A minibinder for an axonemal dynein heavy chain

The target is a sequence from a bilaterian protein annotated as dynein heavy chain 12, axonemal-like, and may represent a single domain. The site lies on helices and mixes acidic patches with exposed nonpolar side chains.

Target sequence: MQEYTLEKAFRKMTSEWEEMFLMLNAHKGDPNVMVVGGVDDIQTVLDDHIVKTQTMRNSPFVKPFEKDVKEWEATLLHTQLSLDEWLKMQAGWMYLEPIFSSEDINQQMPEEGRLFQLVDRNFKDTMKKCALNPKVLEACTSPGVLEKLTDSNALLDTINRGLNAYLEKKRLYFPR

The starting design is a helical minibinder of 75 residues: NDYEKIQKIFLLMRIYRRLVRRLRKKGIPKRIFKMLRKSKKKIQEGLSSGESLEEIIKSLISLIKPAIEILKKLQ

This is the structural model for those sequences.
Amino acid sequence: MQEYTLEKAFRKMTSEWEEMFLMLNAHKGDPNVMVVGGVDDIQTVLDDHIVKTQTMRNSPFVKPFEKDVKEWEATLLHTQLSLDEWLKMQAGWMYLEPIFSSEDINQQMPEEGRLFQLVDRNFKDTMKKCALNPKVLEACTSPGVLEKLTDSNALLDTINRGLNAYLEKKRLYFPR
Amino acid sequence: NDYEKIQKIFLLMRIYRRLVRRLRKKGIPKRIFKMLRKSKKKIQEGLSSGESLEEIIKSLISLIKPAIEILKKLQ
């Protein structure tokens, strides 16, 4: 592959991401609570471009723009990690939110309720930032976003373990 | 519980995407990628339409197994 042809393909690839946006939908019709949807096409392009970028990195013709290709690979991998954590957090939040909207549940499990309030704030803040700038690369590689998503998923795991313990205790005491 | 099933679904989706990336590196026919993508879209539509989480897990496993077999044959 000639250097000119390789660079042209690389620049075409990077330019395509300028037009890629996350789709935001109102959650249960509430315009104040947004969720990310319709990500299949983005994930497909992301997978394809990661492989293409890694292939370019291994080409002997990459040397004039090798730094750009390495940085681009890092950006795509960072985006993939963030998007994976984001969708995981969203699904976990969707499951636990109705449970921890109950005043009784929060009274019975106050520490888990406190942790869920933190997750809820993190999720809503993340969605608000996304609504202001929904470009996939910027939303997923913004400073601190991956760390916040990862930490929030760890909190959700902790909350779920507490919920399981509570439900097991309740089942043993009231087996119906 | 449903939380644990959701976590398993995302783990299986992550495994599937890694398998597809390995298949792309091996240069498999475009027709096979179309088939795999079509099957994945069906699974995601089932999740949106309220198909049981257990059925989604079964469907993901049945999508992953052929991908592994194709990858083994390309060794």

All structures and binding effects described here are computed rather than measured.

The binder's first helix makes most of the starting contacts. Near its beginning, Tyr3 and Phe10 lie against the target around Tyr95 and Ala91, respectively. Further along, Arg14, Arg17, Arg21 and Arg24 form salt bridges with target carboxylates. Each round makes substitutions in the parent, meaning the best design so far, and is judged against it.

In the first round, Y3D+F10L is a predicted loss for binding, and the parent stays. In the parent, binder Tyr3 lies against the target's Gly92, Tyr95, Leu96, Leu156, Asp157 and Asn160 and hydrogen-bonds to Asp157, while binder Phe10 covers the target's Leu87, Lys88 and Ala91. The variant has no reliable placement, so its contacts are unknown. Removing both rings, and putting a carboxylate near target Asp157, plausibly costs too much.

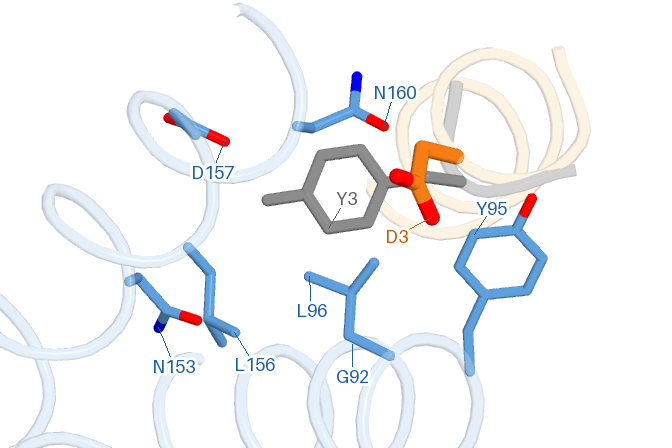
Y3D is overlaid on the parent's pose near target Tyr95, Leu96 and Asp157, with the old side chain gray, the new one orange and target residues blue. These views use one predicted model apiece and draw its polar contacts as dashes; a bond that most other predictions lack is treated as absent in the text.

When D2M+F10V is introduced, the modelled complex is weaker, and the pair is dropped. Binder Asp2 rests against target Tyr95 in the parent, but the variant cannot be positioned with confidence. Valine keeps position 10 nonpolar, yet it is probably too short to span the surface that phenylalanine covers. A contribution from Met2 cannot be excluded.

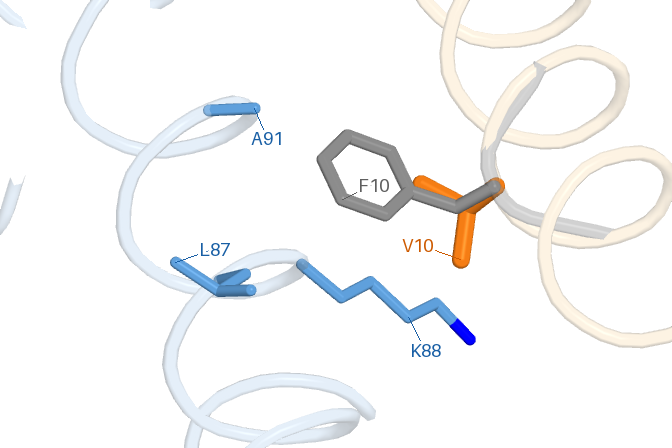
F10V is overlaid on the parent's pose beside target Leu87, Lys88 and Ala91.

The next change is K25L+F33K. The predicted outcome is an improvement, and this variant becomes the parent. Binder Lys25 touches target Val51 and hydrogen-bonds to target Gln54, whereas Leu25 lies against both. Leucine likely suits the exposed valine better than a charged side chain does. Position 33, on the binder's second helix, has no consistent target contact before or after, though the pairing leaves its share open.

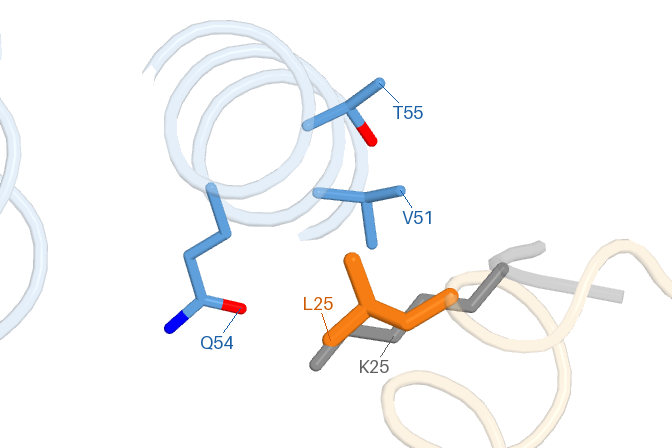
K25L is shown with target Val51, Gln54 and Thr55.

Relative to this new parent, R14W+Q44E makes a poorer binder in the prediction and is set aside. Binder Arg14 forms salt bridges with the target's Asp84 and Glu85, while tryptophan only grazes Asp84. Binder Gln44 just reaches target Asp40, and glutamate there brings two negative charges close together. Binder Arg21 also loses contact with target Val51. Both lost attraction and added repulsion may contribute.

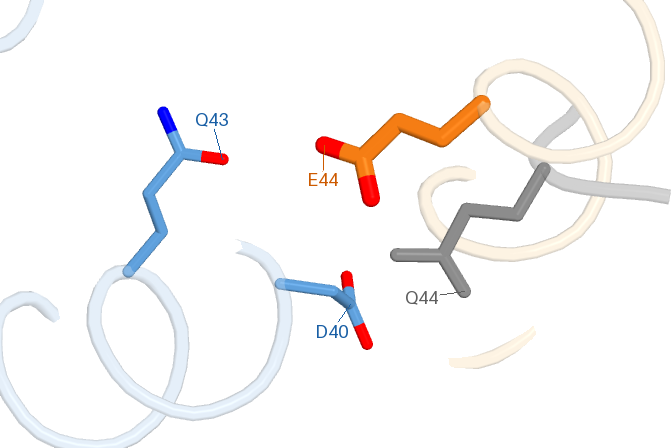
Q44E is shown with target Asp40 and Gln43.

N1T+F10Q is a large predicted loss for binding, so the parent is kept. In the parent, binder Asn1 hydrogen-bonds to the target's Asn160 and Asn164. The variant yields no trustworthy arrangement in which to check such contacts. Glutamine offers a polar amide where the binder's ring covers target Leu87 and Ala91, a likely mismatch, although Thr1 may add to the cost.

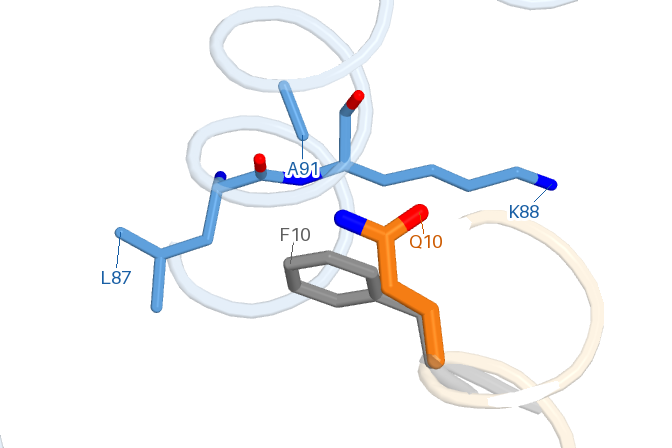
F10Q is overlaid on the parent's pose next to target Leu87, Lys88 and Ala91.

With F10N+R24K, the complex is expected to be far weaker, and neither substitution is retained. Binder Arg24 touches target Val51 and pairs with target Asp48 in the parent; the variant's placement is again uncertain. Since lysine preserves the charge, suspicion falls mainly on the small, polar Asn10. So far, amides at position 10 accompany larger losses than aliphatic side chains, suggesting that nonpolar surface matters here.

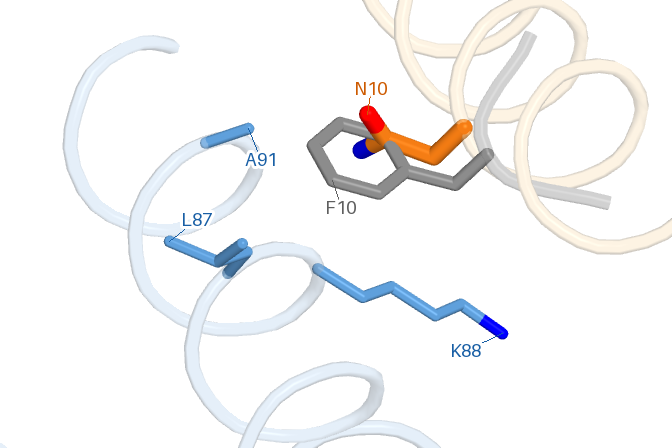
F10N is shown with target Leu87, Lys88 and Ala91.

The following round changes a single residue, N1D. The computed outcome is a decline, and Asn1 stays. Aspartate keeps the hydrogen bonds to the target's Asn160 and Asn164. However, binder Glu4 loses its bond to Asn164, while binder Ile6 gains contact with target Tyr95. These shifts do not clearly explain the result, though extra negative charge beside the binder's Asp2 and Glu4 may be unfavorable.

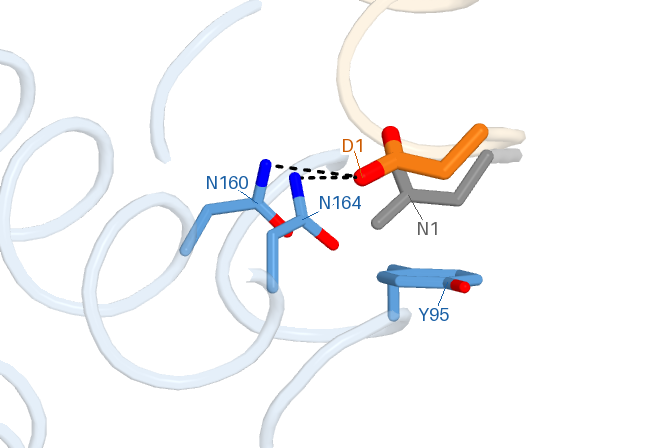
N1D is shown with target Tyr95, Asn160 and Asn164.

Compared with the parent, R14S+I68T is predicted to bind less well and is discarded. Binder Ser14 scarcely reaches target Asp84, and the arginine's salt bridges are gone with little to replace them, although binder Ile6 again meets target Tyr95. Position 68, on the binder's third helix, has no steady target contact in either form, so any effect of threonine is presumably indirect.

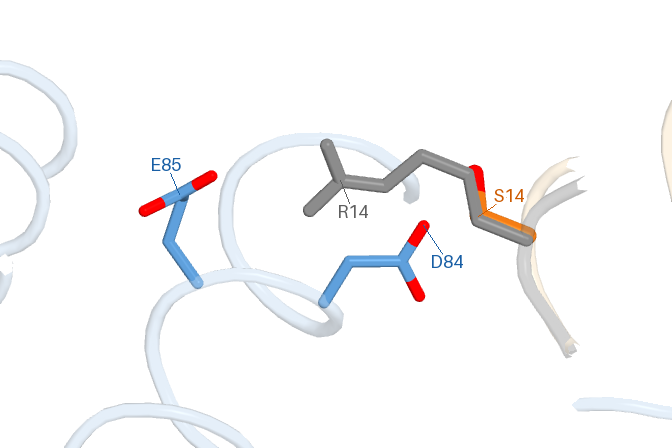
R14S is shown with target Asp84 and Glu85.

D2P+R18V is roughly binding-neutral in the prediction, leaving the parent in place. Binder Pro2 rests on target Tyr95 as aspartate does, and proline is often tolerated at the start of a helix. Val18 gives up the arginine's marginal contact with target Leu81. Elsewhere, gains and losses may cancel: binder Arg17, for example, gains a salt bridge to target Asp47, while binder Asn1 loses its bond to target Asn160.

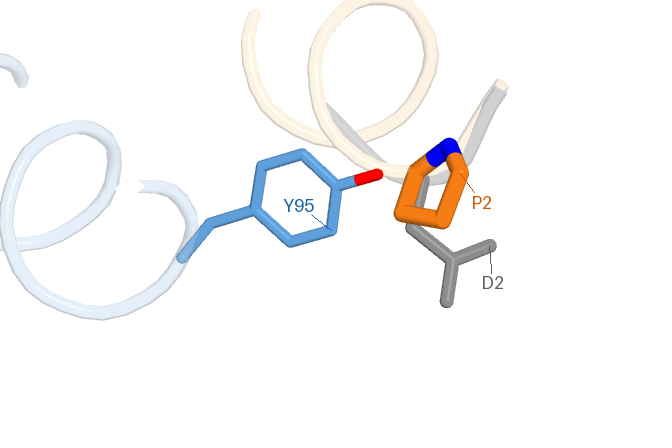
D2P is shown with target Tyr95.

When F10Y+R21K is introduced, the predicted complex is weaker, and the parent stands. Binder Tyr10 keeps the ring's contacts with the target's Leu87, Lys88 and Ala91. In the parent, binder Arg21 lies against the target's Ile50 and Val51 and hydrogen-bonds to Gln80, but lysine only brushes Ile50, Val51 and Gln54. Binder Leu25 also slips off Gln54. Looser packing here is the likelier cause, though tyrosine's hydroxyl could carry a cost.

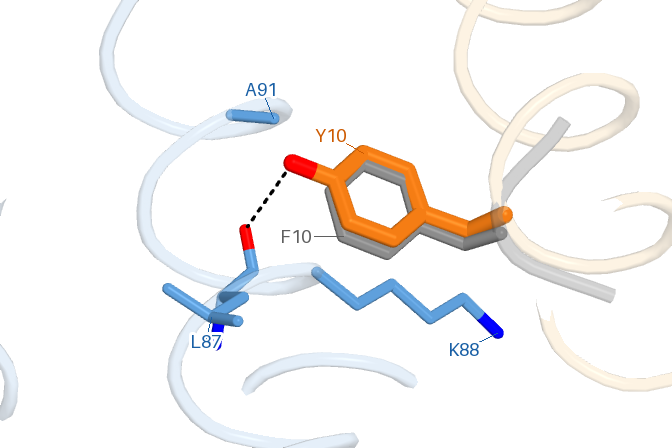
F10Y is shown with target Leu87, Lys88 and Ala91.

Next comes Y3F alone. The outcome for predicted binding is essentially no change, and Tyr3 is kept. Phenylalanine touches the same target residues but cannot hydrogen-bond to target Asp157. Meanwhile, binder Arg37 gains a salt bridge to target Asp48, and binder Gln44 a hydrogen bond to target Gln43. The ring therefore seems more important than its hydroxyl, although those gains could mask a small loss.

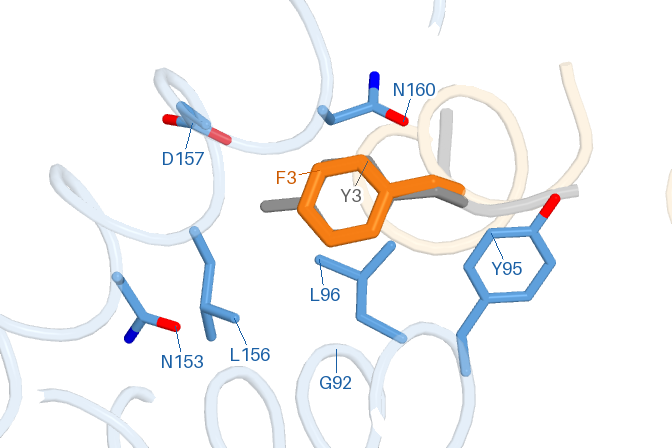
Y3F is shown among target Gly92, Tyr95, Leu96, Leu156, Asp157 and Asn160.

Relative to the parent, D2E+R21F gives a poorer modelled binder and is not carried forward. Binder Glu2 preserves the contact with target Tyr95. Phe21 keeps target Val51 but loses Ile50 and the hydrogen bond to Gln80, and binder Leu25 again parts from target Gln54. A rigid, flat ring may fit this spot poorly despite being nonpolar.

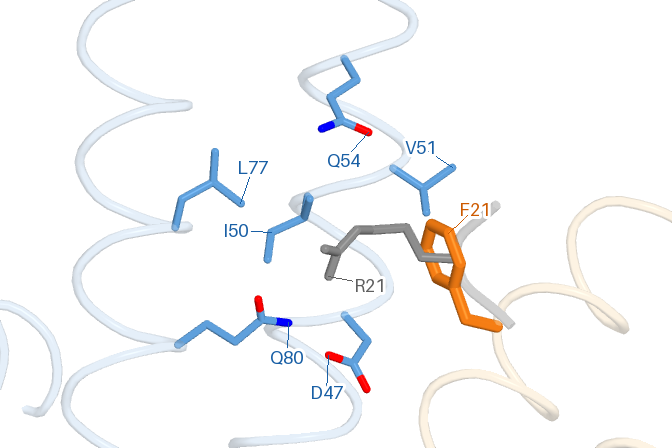
R21F is shown with target Asp47, Ile50, Val51 and Gln80.

L11D is a predicted gain for binding and gives a new parent. Binder Leu11 has no lasting contact with the target, whereas aspartate forms a salt bridge with target Lys88. Binder Gln7 also gains a hydrogen bond to that lysine's backbone. This substitution comes alone, so the gain belongs to it, most likely because it supplies a charge partner just beside the patch under binder Phe10.

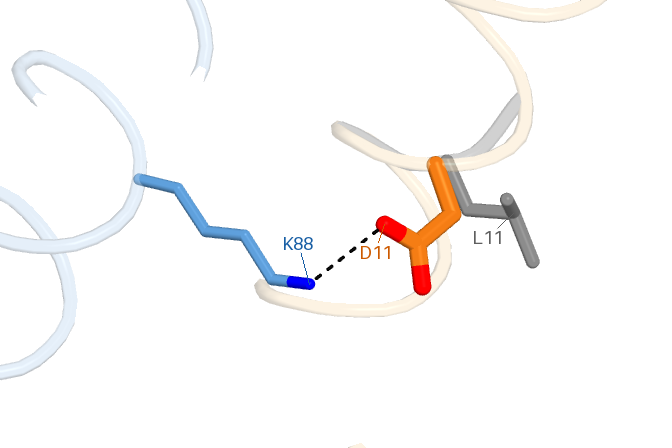
L11D is shown with target Lys88.

With D2S+R14Q, the computed complex is weaker, and the pair is dropped. The binder adopts a different pose, with Ser2 against target Phe61 instead of Tyr95. Binder Gln14 has no steady target contact in place of the salt bridges to Asp84 and Glu85. Losing these may help dislodge the helix, but the shift cannot be assigned to either substitution.

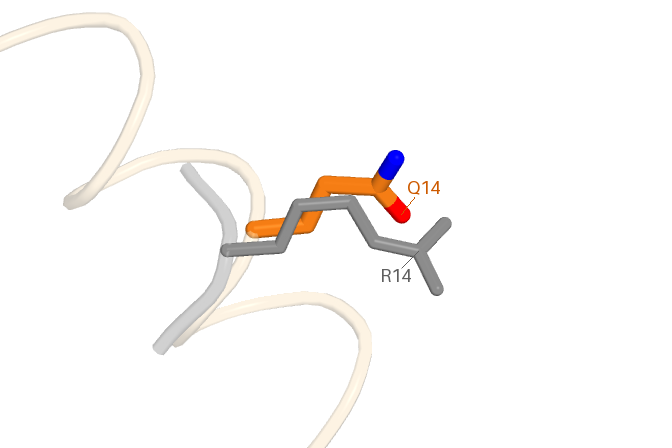
R14Q is shown with the parent laid onto the new pose and no target residue close enough to draw.

Another change is made to the binder: R14I+R21I. The predicted outcome is an improvement, and both are carried forward. Binder Ile14 lies against target Asp84 instead of forming salt bridges, while binder Arg18 takes up a bridge to Asp84 and binder Arg17 meets target Gln43. Ile21 gives up the hydrogen bond to target Gln80 but fits against Asp47, Ile50 and Val51.

Arg14 is thus replaceable, at least in this combination. Isoleucine makes close contacts at both positions where the earlier replacements make poorer ones, which suggests that shape matters. Neither isoleucine is tested alone, so the credit cannot be divided.

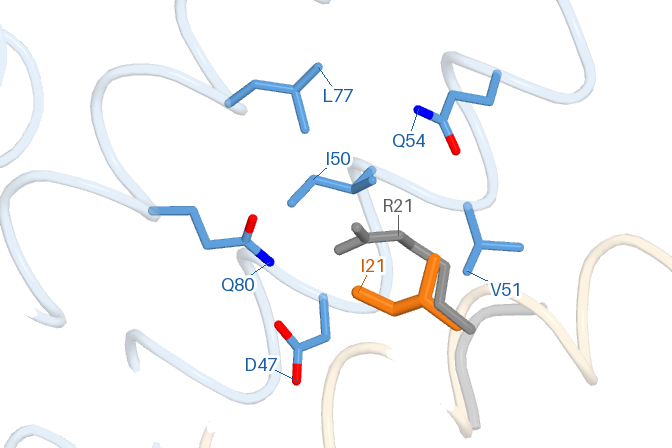
R21I is shown with target Asp47, Ile50, Val51 and Gln80.

Relative to that parent, Q7M+R24M makes a better predicted binder and is adopted. Binder Met7 trades glutamine's contacts with target Lys88, including the backbone hydrogen bond, for contact with target Ala91. Met24 stays on target Val51 and reaches Asp47, giving up arginine's salt bridge to Asp48, which binder Lys33 now engages. Together, the flexible methionines plausibly extend the nonpolar contact while the target's carboxylate still finds a partner.

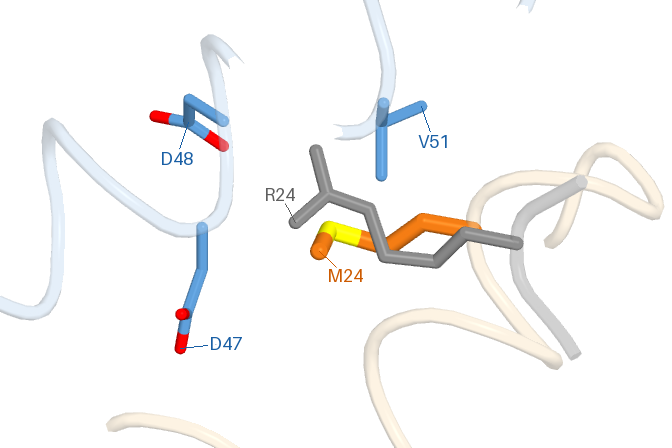
R24M is shown with target Asp47, Asp48 and Val51.

This variant is the best overall and carries Q7M+L11D+R14I+R21I+R24M+K25L+F33K. It is predicted to bind far better than the starting design, and its interface is modelled with confidence.

Final sequence: NDYEKIMKIFDLMIIYRRLVIRLMLKGIPKRIKKMLRKSKKKIQEGLSSGESLEEIIKSLISLIKPAIEILKKLQ

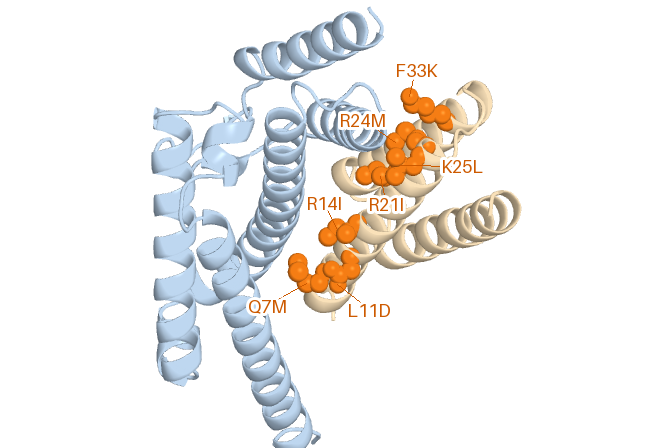
The final complex shows the target in pale blue, the binder in pale orange and the side chains that differ from the start as orange spheres.

For this target, the predictions favor a helix with aromatic rings at binder positions 3 and 10. Tyrosine or phenylalanine serves at position 3, by the target's Tyr95 and Leu96. Phenylalanine is preferred at position 10, over the target's Leu87 and Ala91, with Met7 alongside. Further along, they favor binder Ile14 against target Asp84 and an aliphatic cluster of Ile21, Met24 and Leu25 around target Val51, though these preferences come from paired substitutions.

Charges are favored where they meet an opposite partner. Binder Asp11 pairs with target Lys88, Arg17 with the target's Asp47 and Asp84, Lys33 and Arg37 with target Asp48, and Lys40 with target Asp40. The predictions argue against aspartate at binder position 1. Less firmly, because other substitutions accompany them, they argue against small or polar side chains at position 10, aspartate at 3, an acid at 44, and replacements at 14 or 21 that lose the arginine's bonds without fitting closely against the target.